# Fitting a minibinder to an ABM domain, side chain by side chain

The surface this binder covers runs along a helical stretch of its target, across the loop that follows and onto a strand. Much of it consists of nonpolar side chains and glycines, with polar and charged residues set among them. The target is an ABM domain-containing protein from Pseudomonadota, and the binder is a helical miniprotein of 93 residues.

Target sequence: MAIGVVATLPVQEGKNEEFEAVFLELAAQVTANEPGCMFYTLNRSKSDPQVYKVLESYTDEDALKAHGQTEYFKAANVKLGPLLAGRPDIEYLDGVS

Starting binder sequence: SMFERELEELEKEIIREIRAVRSGEELERVVLSAAERLAEFSGLLVFFLWLVAGGGDLEEVIEDVREVARHAGVPEYIAESFIRILREIKKAR

Backbone model:
């Protein structure tokens, strides 16, 4: 069963460009190396330009676990942490299609 | 296990460093260093270090750590180690 994830990431004022650069590099690595990740996109909220939503889909729970264990994901999180303005929200979803 | 022992030793070292902090600038540096080392055990949970260091509510963050760890299959001993470190960050802040 496919697994969906919506991550909501608030970003500090003045850090948007740096955040996007780090995240897009991560997304490129995910796309290149994780066949179990069906999509991995970074989106900026229309209602609050400091808020980003990551839309993710994985073929199964093993694919989601594999994503979390990659070295580039670990490295990216270390870089992204200082750029956040607050608490990430991570919502897990059962895939219907 | 070897990973459990390695984490235990790392946790003790990080807690000593946090307890020695004398300023907000020093706390930020210690938390960055801790995140770099702890990422080997969970890249997902290191985000929460920054939340508490930045003044986030400790009990809300702890609830989040437990829920995320359960969902992502992070071993309980790793999650509990992170929680102990979060409590020390709160005290130092």
């Amino acid at each position: 069963m496919a697994i969906g994830v919506v991550a909501t990431l608030p970003v500090q004022e003045g850090k948007n460009e740096e955040f996007e650069a780090v995240f897009l590099e991560l997304a490129a690595q995910v796309t290149a190396n994780e066949p179990g990740c069906m999509f991995y996109t970074l989106n900026r909220s229309k209602s609050d330009p400091q808020v980003y939503k990551v839309l993710e889909s994985y073929t199964d729970e093993d694919a989601l676990k594999a994503h979390g264990q990659t070295e580039y994901f670990k490295a990216a999180n270390v870089k992204l942490g200082p750029l956040l303005a607050g608490r990430p929200d991570i919502e897990y979803l059962d895939g219907v299609s | 296990s070897m990973f459990e022992r390695e984490l235990e030793e790392l946790e003790k070292e990080i807690i000593r460093e946090i307890r020695a902090v004398r300023s907000g600038e020093e706390l930020e540096r210690v938390v960055l260093s801790a995140a770099e080392r702890l990422a080997e055990f969970s890249g997902l949970l290191v985000f929460f270090l920054w939340l508490v260091a930045g003044g986030g509510d400790l009990e809300e963050v702890i609830e989040d750590v437990r829920e995320v760890a359960r969902h992502a299959g992070v071993p309980e001993y790793i999650a509990e180690s992170f929680i102990r470190i979060l409590r020390e960050i709160k005290k130092a802040r």

All structures and binding effects described here are computed, and none has been measured. Each step makes one replacement in the best design so far. At the outset that is the starting binder, whose position on the target cannot be predicted reliably.

## Step 1: A39T

How does A39T stack up against the starting design on predicted binding? It falls behind. Threonine adds a branched, polar side chain to the binder's second helix, but neither version has a dependable placement on the target, so contacts cannot explain the loss. Ala39 stays.

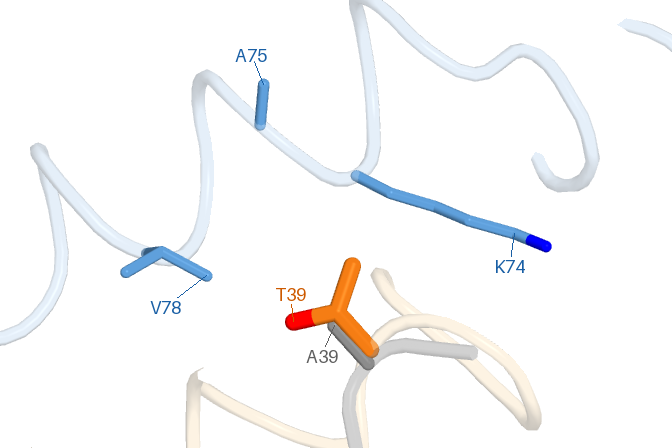
A39T near target Lys74, Ala75 and Val78, with the old side chain in gray, the new one in orange and target residues in blue. Here and below, any dashes link polar atoms that lie close in one sampled model; the text goes by what most predictions agree on, which may be fewer bonds.

## Step 2: H71D

Will H71D let the binder engage the target more strongly? No, predicted binding is about the same. A short, negative aspartate replaces a histidine ring in the binder's fourth helix. Docking remains uncertain either way, so the tie says little about this position. The binder keeps His71.

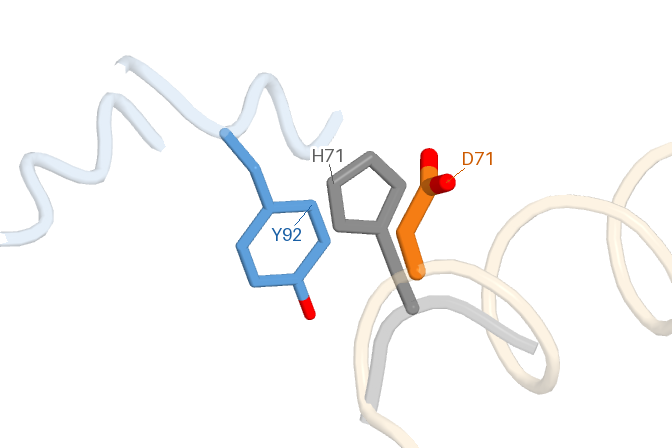
H71D shown with target Tyr92.

## Step 3: W50Q

Should we expect W50Q to leave binding intact, or change it? The prediction is essentially unchanged. Trading bulky tryptophan for flexible, polar glutamine in the binder's third helix still leaves the complex unsettled, with no contacts to compare. The starting design stands.

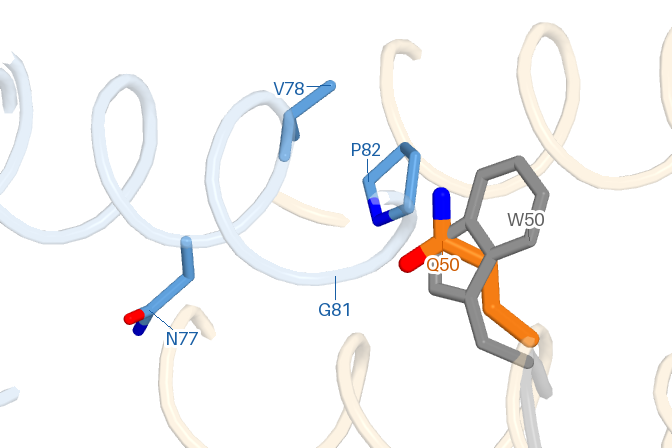
W50Q with target Asn77, Val78, Gly81 and Pro82.

## Step 4: G54Q

Where does G54Q stand against the starting design? It is ahead on predicted binding and becomes the best design so far. The binder now takes a defined position on the target, although its new Gln54 makes no consistent contact there. Glutamine favors helices much more than glycine does, so it may help by steadying the third helix.

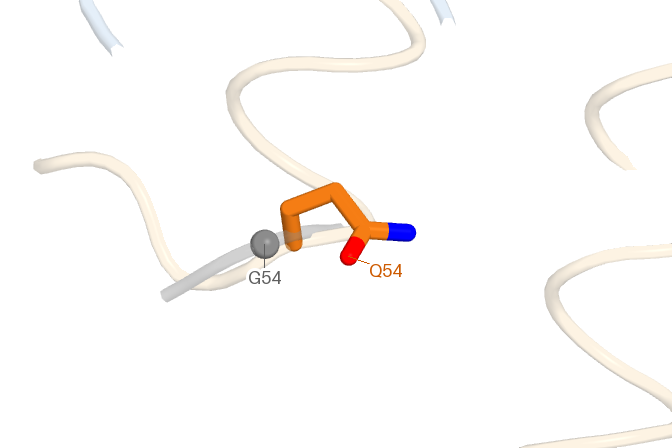
G54Q, with no target residue near enough to be drawn.

## Step 5: W50N

Does W50N give the binder a stronger hold? Yes, the predicted hold is stronger, and the replacement is carried forward. Like the tryptophan before it, binder Asn50 rests against target Gly81 and Pro82, while binder Leu51 loses contact with target Pro88. A compact side chain plausibly fits this close approach between helices better than a large double ring. The earlier glutamine was tried before the binder had a settled position, so it makes a poor comparison.

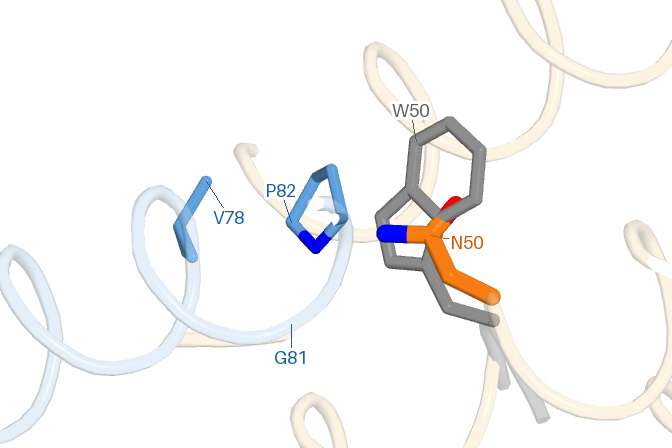
W50N beside target Val78, Gly81 and Pro82.

## Step 6: E40D

Is E40D likely to preserve binding or alter it? It alters predicted binding for the worse, so Glu40 stays in the binder's second helix. Both residues hydrogen-bond through their backbone to target Lys74, but the shorter aspartate puts its negative charge close to target Glu71. Repulsion between the two is the likely cost of this seemingly conservative swap.

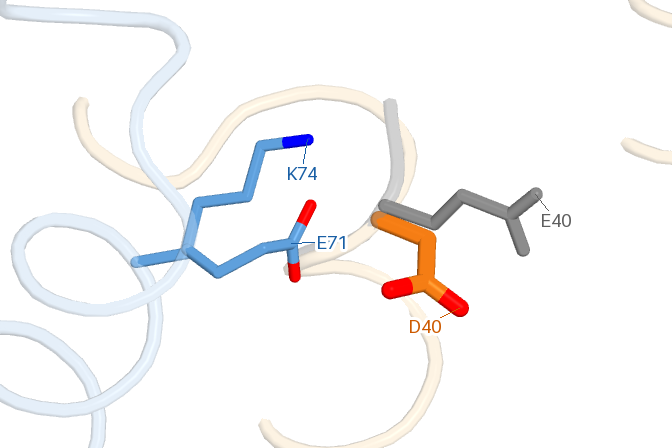
E40D with target Glu71 and Lys74.

## Step 7: G43Y

How does G43Y compare with the best design so far? It lands far behind on predicted binding and is dropped. Gly43, in the binder's third helix, makes a backbone hydrogen bond to target Asn77. With tyrosine there, the binder can no longer be placed reliably at all. Glycine has no side chain and lets a helix approach very closely, which a large ring probably prevents.

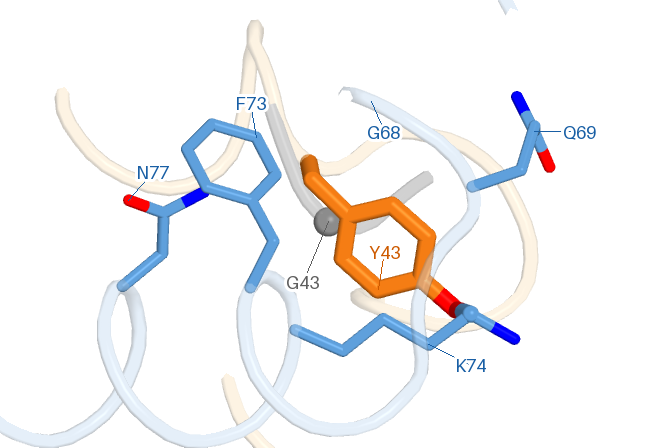
G43Y among target Gly68, Gln69, Phe73, Lys74 and Asn77.

## Step 8: L44H

Will L44H strengthen the interaction? Yes, the modelled interaction is stronger, and His44 is kept. Leucine at this third-helix position lies against target Phe73. Histidine retains that contact and also reaches target Gly68, while binder Val46 gains a contact with target Val78. The flat, polar ring may fit better between the phenylalanine and the backbone that glycine leaves exposed.

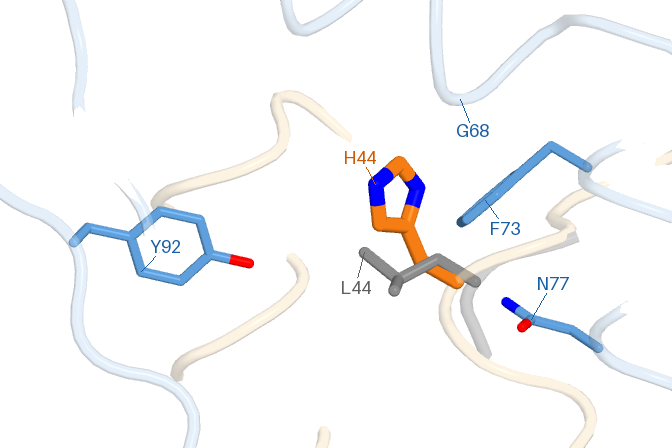
L44H with target Gly68, Phe73, Asn77 and Tyr92.

## Step 9: N50Y

Should N50Y leave binding as it is? No, it is predicted to weaken it, and the binder retains Asn50. Tyrosine still sits against target Gly81 and Pro82 and even adds a hydrogen bond to the backbone of target Val78, so the contacts alone do not explain the loss. Both tryptophan and tyrosine trail asparagine here, which suggests that aromatic bulk carries a cost.

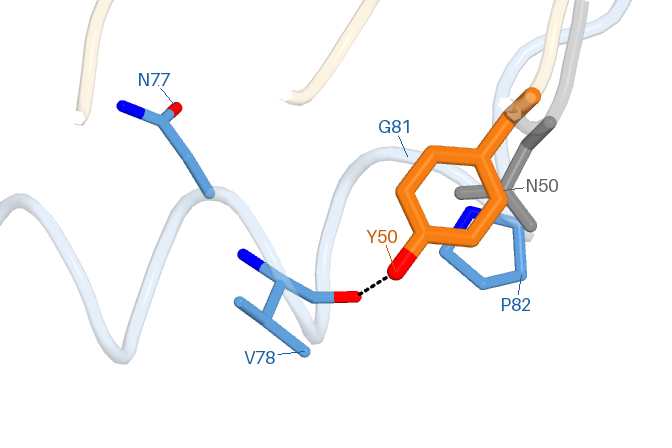
N50Y near target Asn77, Val78, Gly81 and Pro82.

## Step 10: A35L

How does A35L fare against the best design so far? Its predicted binding is far worse, so Ala35 stays. This alanine in the binder's second helix only grazes target Val78, whereas leucine presses against it. Binder Phe47 gains contact with target Gly81, but binder Val46 loses its hold on Val78. Leucine may be acting as a wedge that disturbs the seating of the neighboring helix.

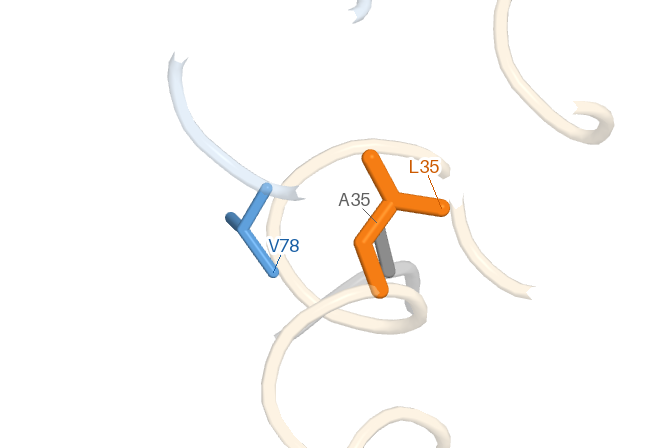
A35L next to target Val78.

## Step 11: G56I

Can G56I make the binder grip more tightly? Yes, a tighter grip is predicted, and Ile56 joins the design. The glycine, in the loop after the binder's third helix, has no lasting contact with the target. Isoleucine reaches target Arg87. Arginine has a hydrocarbon stem beneath its charged tip, and covering that stem could account for the gain.

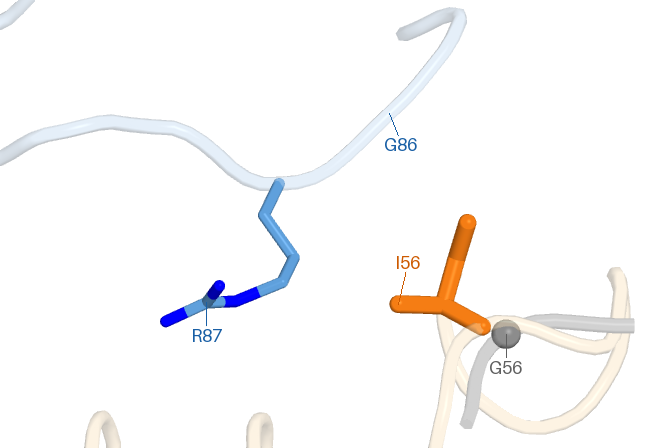
G56I with target Gly86 and Arg87.

## Step 12: A39W

Would we expect binding to hold steady with A39W, or to shift? It shifts sharply for the worse in the prediction, and the replacement is discarded. Binder Ala39 lightly brushes target Lys74 and Val78. Tryptophan leans on both and on target Glu71, while binder Phe47 and Leu51 pick up target Asn77 and Pro88, respectively. More contact need not mean a better fit. Since threonine also loses here, the space probably suits only a small residue.

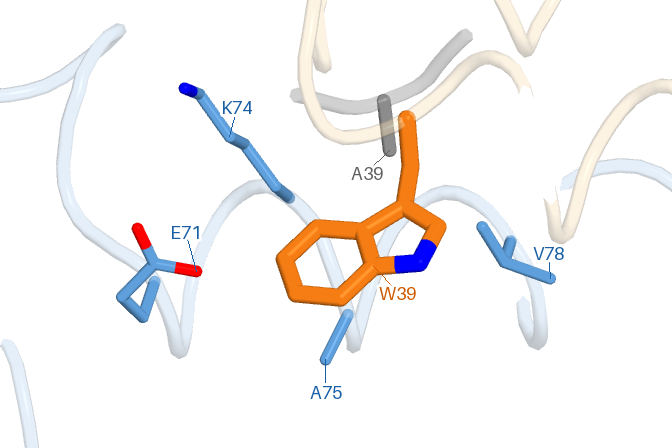
A39W among target Glu71, Lys74, Ala75 and Val78.

## Step 13: G43V

How does G43V stack up against the best design so far? It is far behind on computed binding, so Gly43 remains. As with tyrosine, a defined complex with a backbone hydrogen bond to target Asn77 gives way to an uncertain one. Valine is much smaller than tyrosine, so the shared outcome suggests there is hardly any room for a side chain.

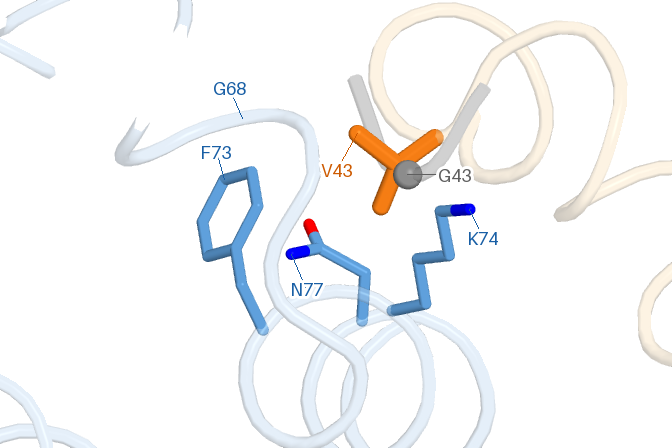
G43V with target Gly68, Phe73, Lys74 and Asn77.

## Step 14: F47I

Will F47I let the binder engage more strongly? Yes, according to the prediction, and Ile47 is carried forward. In the middle of the binder's third helix, phenylalanine contacts target Leu84 and Pro88. Isoleucine keeps Leu84, and binder Phe48 takes over at Pro88. The smaller side chain is still hydrophobic and may let the helix settle more comfortably on this nonpolar patch.

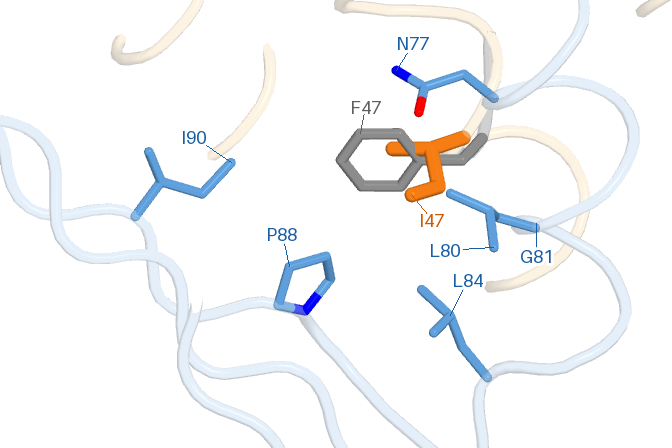
F47I with target Asn77, Leu80, Gly81, Leu84, Pro88 and Ile90.

## Step 15: E36Y

Should we expect E36Y to change binding? No, predicted binding stays about where it is. Glu36, in the binder's second helix, skims target Val78, and tyrosine makes fuller contact with it. Covering more of the valine from this position brings no clear benefit, so the binder keeps Glu36.

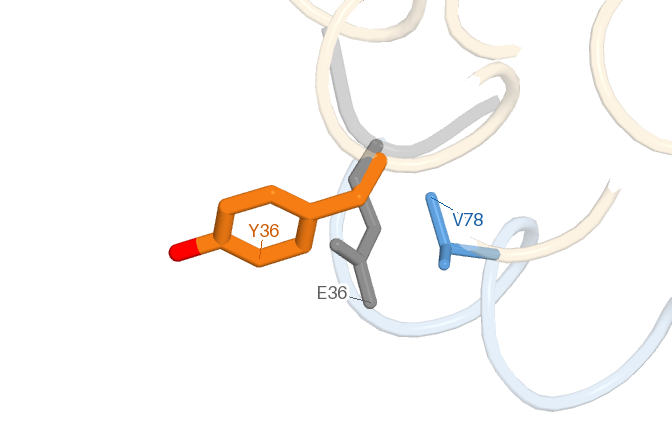
E36Y beside target Val78.

## Step 16: E40L

Where does E40L land relative to the best design so far? It is roughly level on predicted binding and is not adopted. The backbone hydrogen bond to target Lys74 gives way to a glancing touch. Meanwhile, binder Ile47 gains target Asn77, Gly81 and Pro88, and binder Phe48 lets go of Pro88. These changes may offset one another, and a negative charge at position 40 appears dispensable.

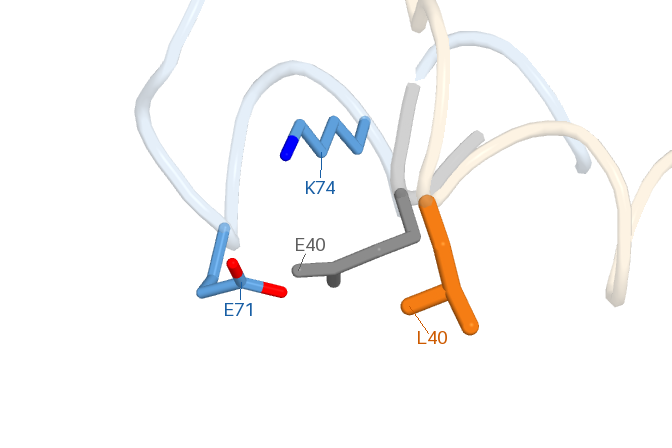
E40L near target Glu71 and Lys74.

## Step 17: L32Q

Does L32Q help the binder hold the target more firmly? Yes, it is predicted to, and Gln32 is kept. Leucine at this second-helix position only just reaches target Val78 and Pro82. Glutamine fits against Pro82 and hydrogen-bonds to the backbone of Val78.

Binder Ile47 again gains target Asn77, Gly81 and Pro88 as binder Phe48 loses Pro88. The same rearrangement accompanies E40L without a net gain, which points to glutamine's own contacts as the likelier cause.

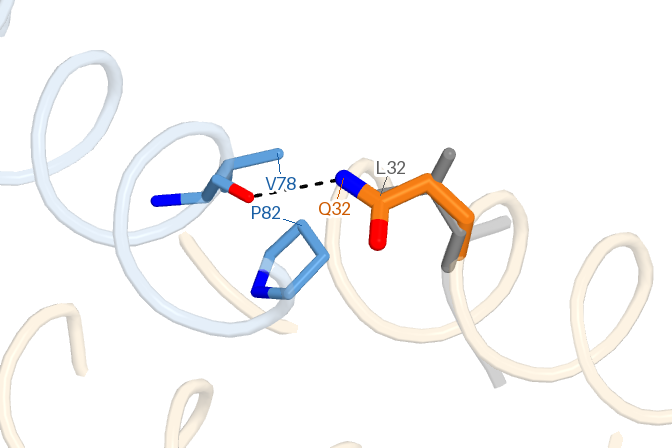
L32Q with target Val78 and Pro82.

## The resulting design

The best design overall is L32Q+L44H+F47I+W50N+G54Q+G56I. Its predicted binding is far better than that of the start, and its interface is modelled with confidence.

Final binder sequence: SMFERELEELEKEIIREIRAVRSGEELERVVQSAAERLAEFSGHLVIFLNLVAQGIDLEEVIEDVREVARHAGVPEYIAESFIRILREIKKAR

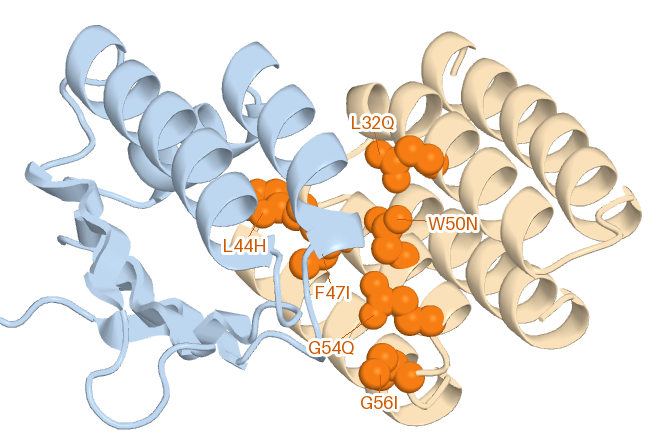
The whole final complex, with the target in pale blue, the binder in pale orange and side chains that differ from the start as orange spheres.

## What this target wants from a binder

The predictions favor a binder whose third helix lies close against the target. That calls for glycine at binder position 43, with its backbone bonded to target Asn77, and histidine at 44 against target Gly68 and Phe73. Medium-sized hydrophobic side chains follow: Val46 meets target Asn77 and Val78, and Ile47 spans target Asn77, Gly81, Leu84 and Pro88. A compact asparagine at 50 suits target Gly81 and Pro82.

Around this center, the favored design uses glutamines to reach the target's backbone, Gln32 at Val78 and Gln54 at Leu84. The latter bond is not evident when Gln54 first enters, so it may not explain that gain. Target Arg87 receives nonpolar contact from binder Leu51 and Ile56 and salt bridges from binder Glu60 and Asp64, though only position 56 is tested directly. Binder His71 rests on target Tyr92, and the backbone of binder Glu40 bonds to target Lys74.

The predictions argue most strongly against added bulk at binder positions 35, 39 and 43. They also disfavor large aromatic rings at 50 and an aspartate at 40, close to target Glu71. On this surface, they favor keeping residues small where the helices meet and adding contacts farther out, where there seems to be room.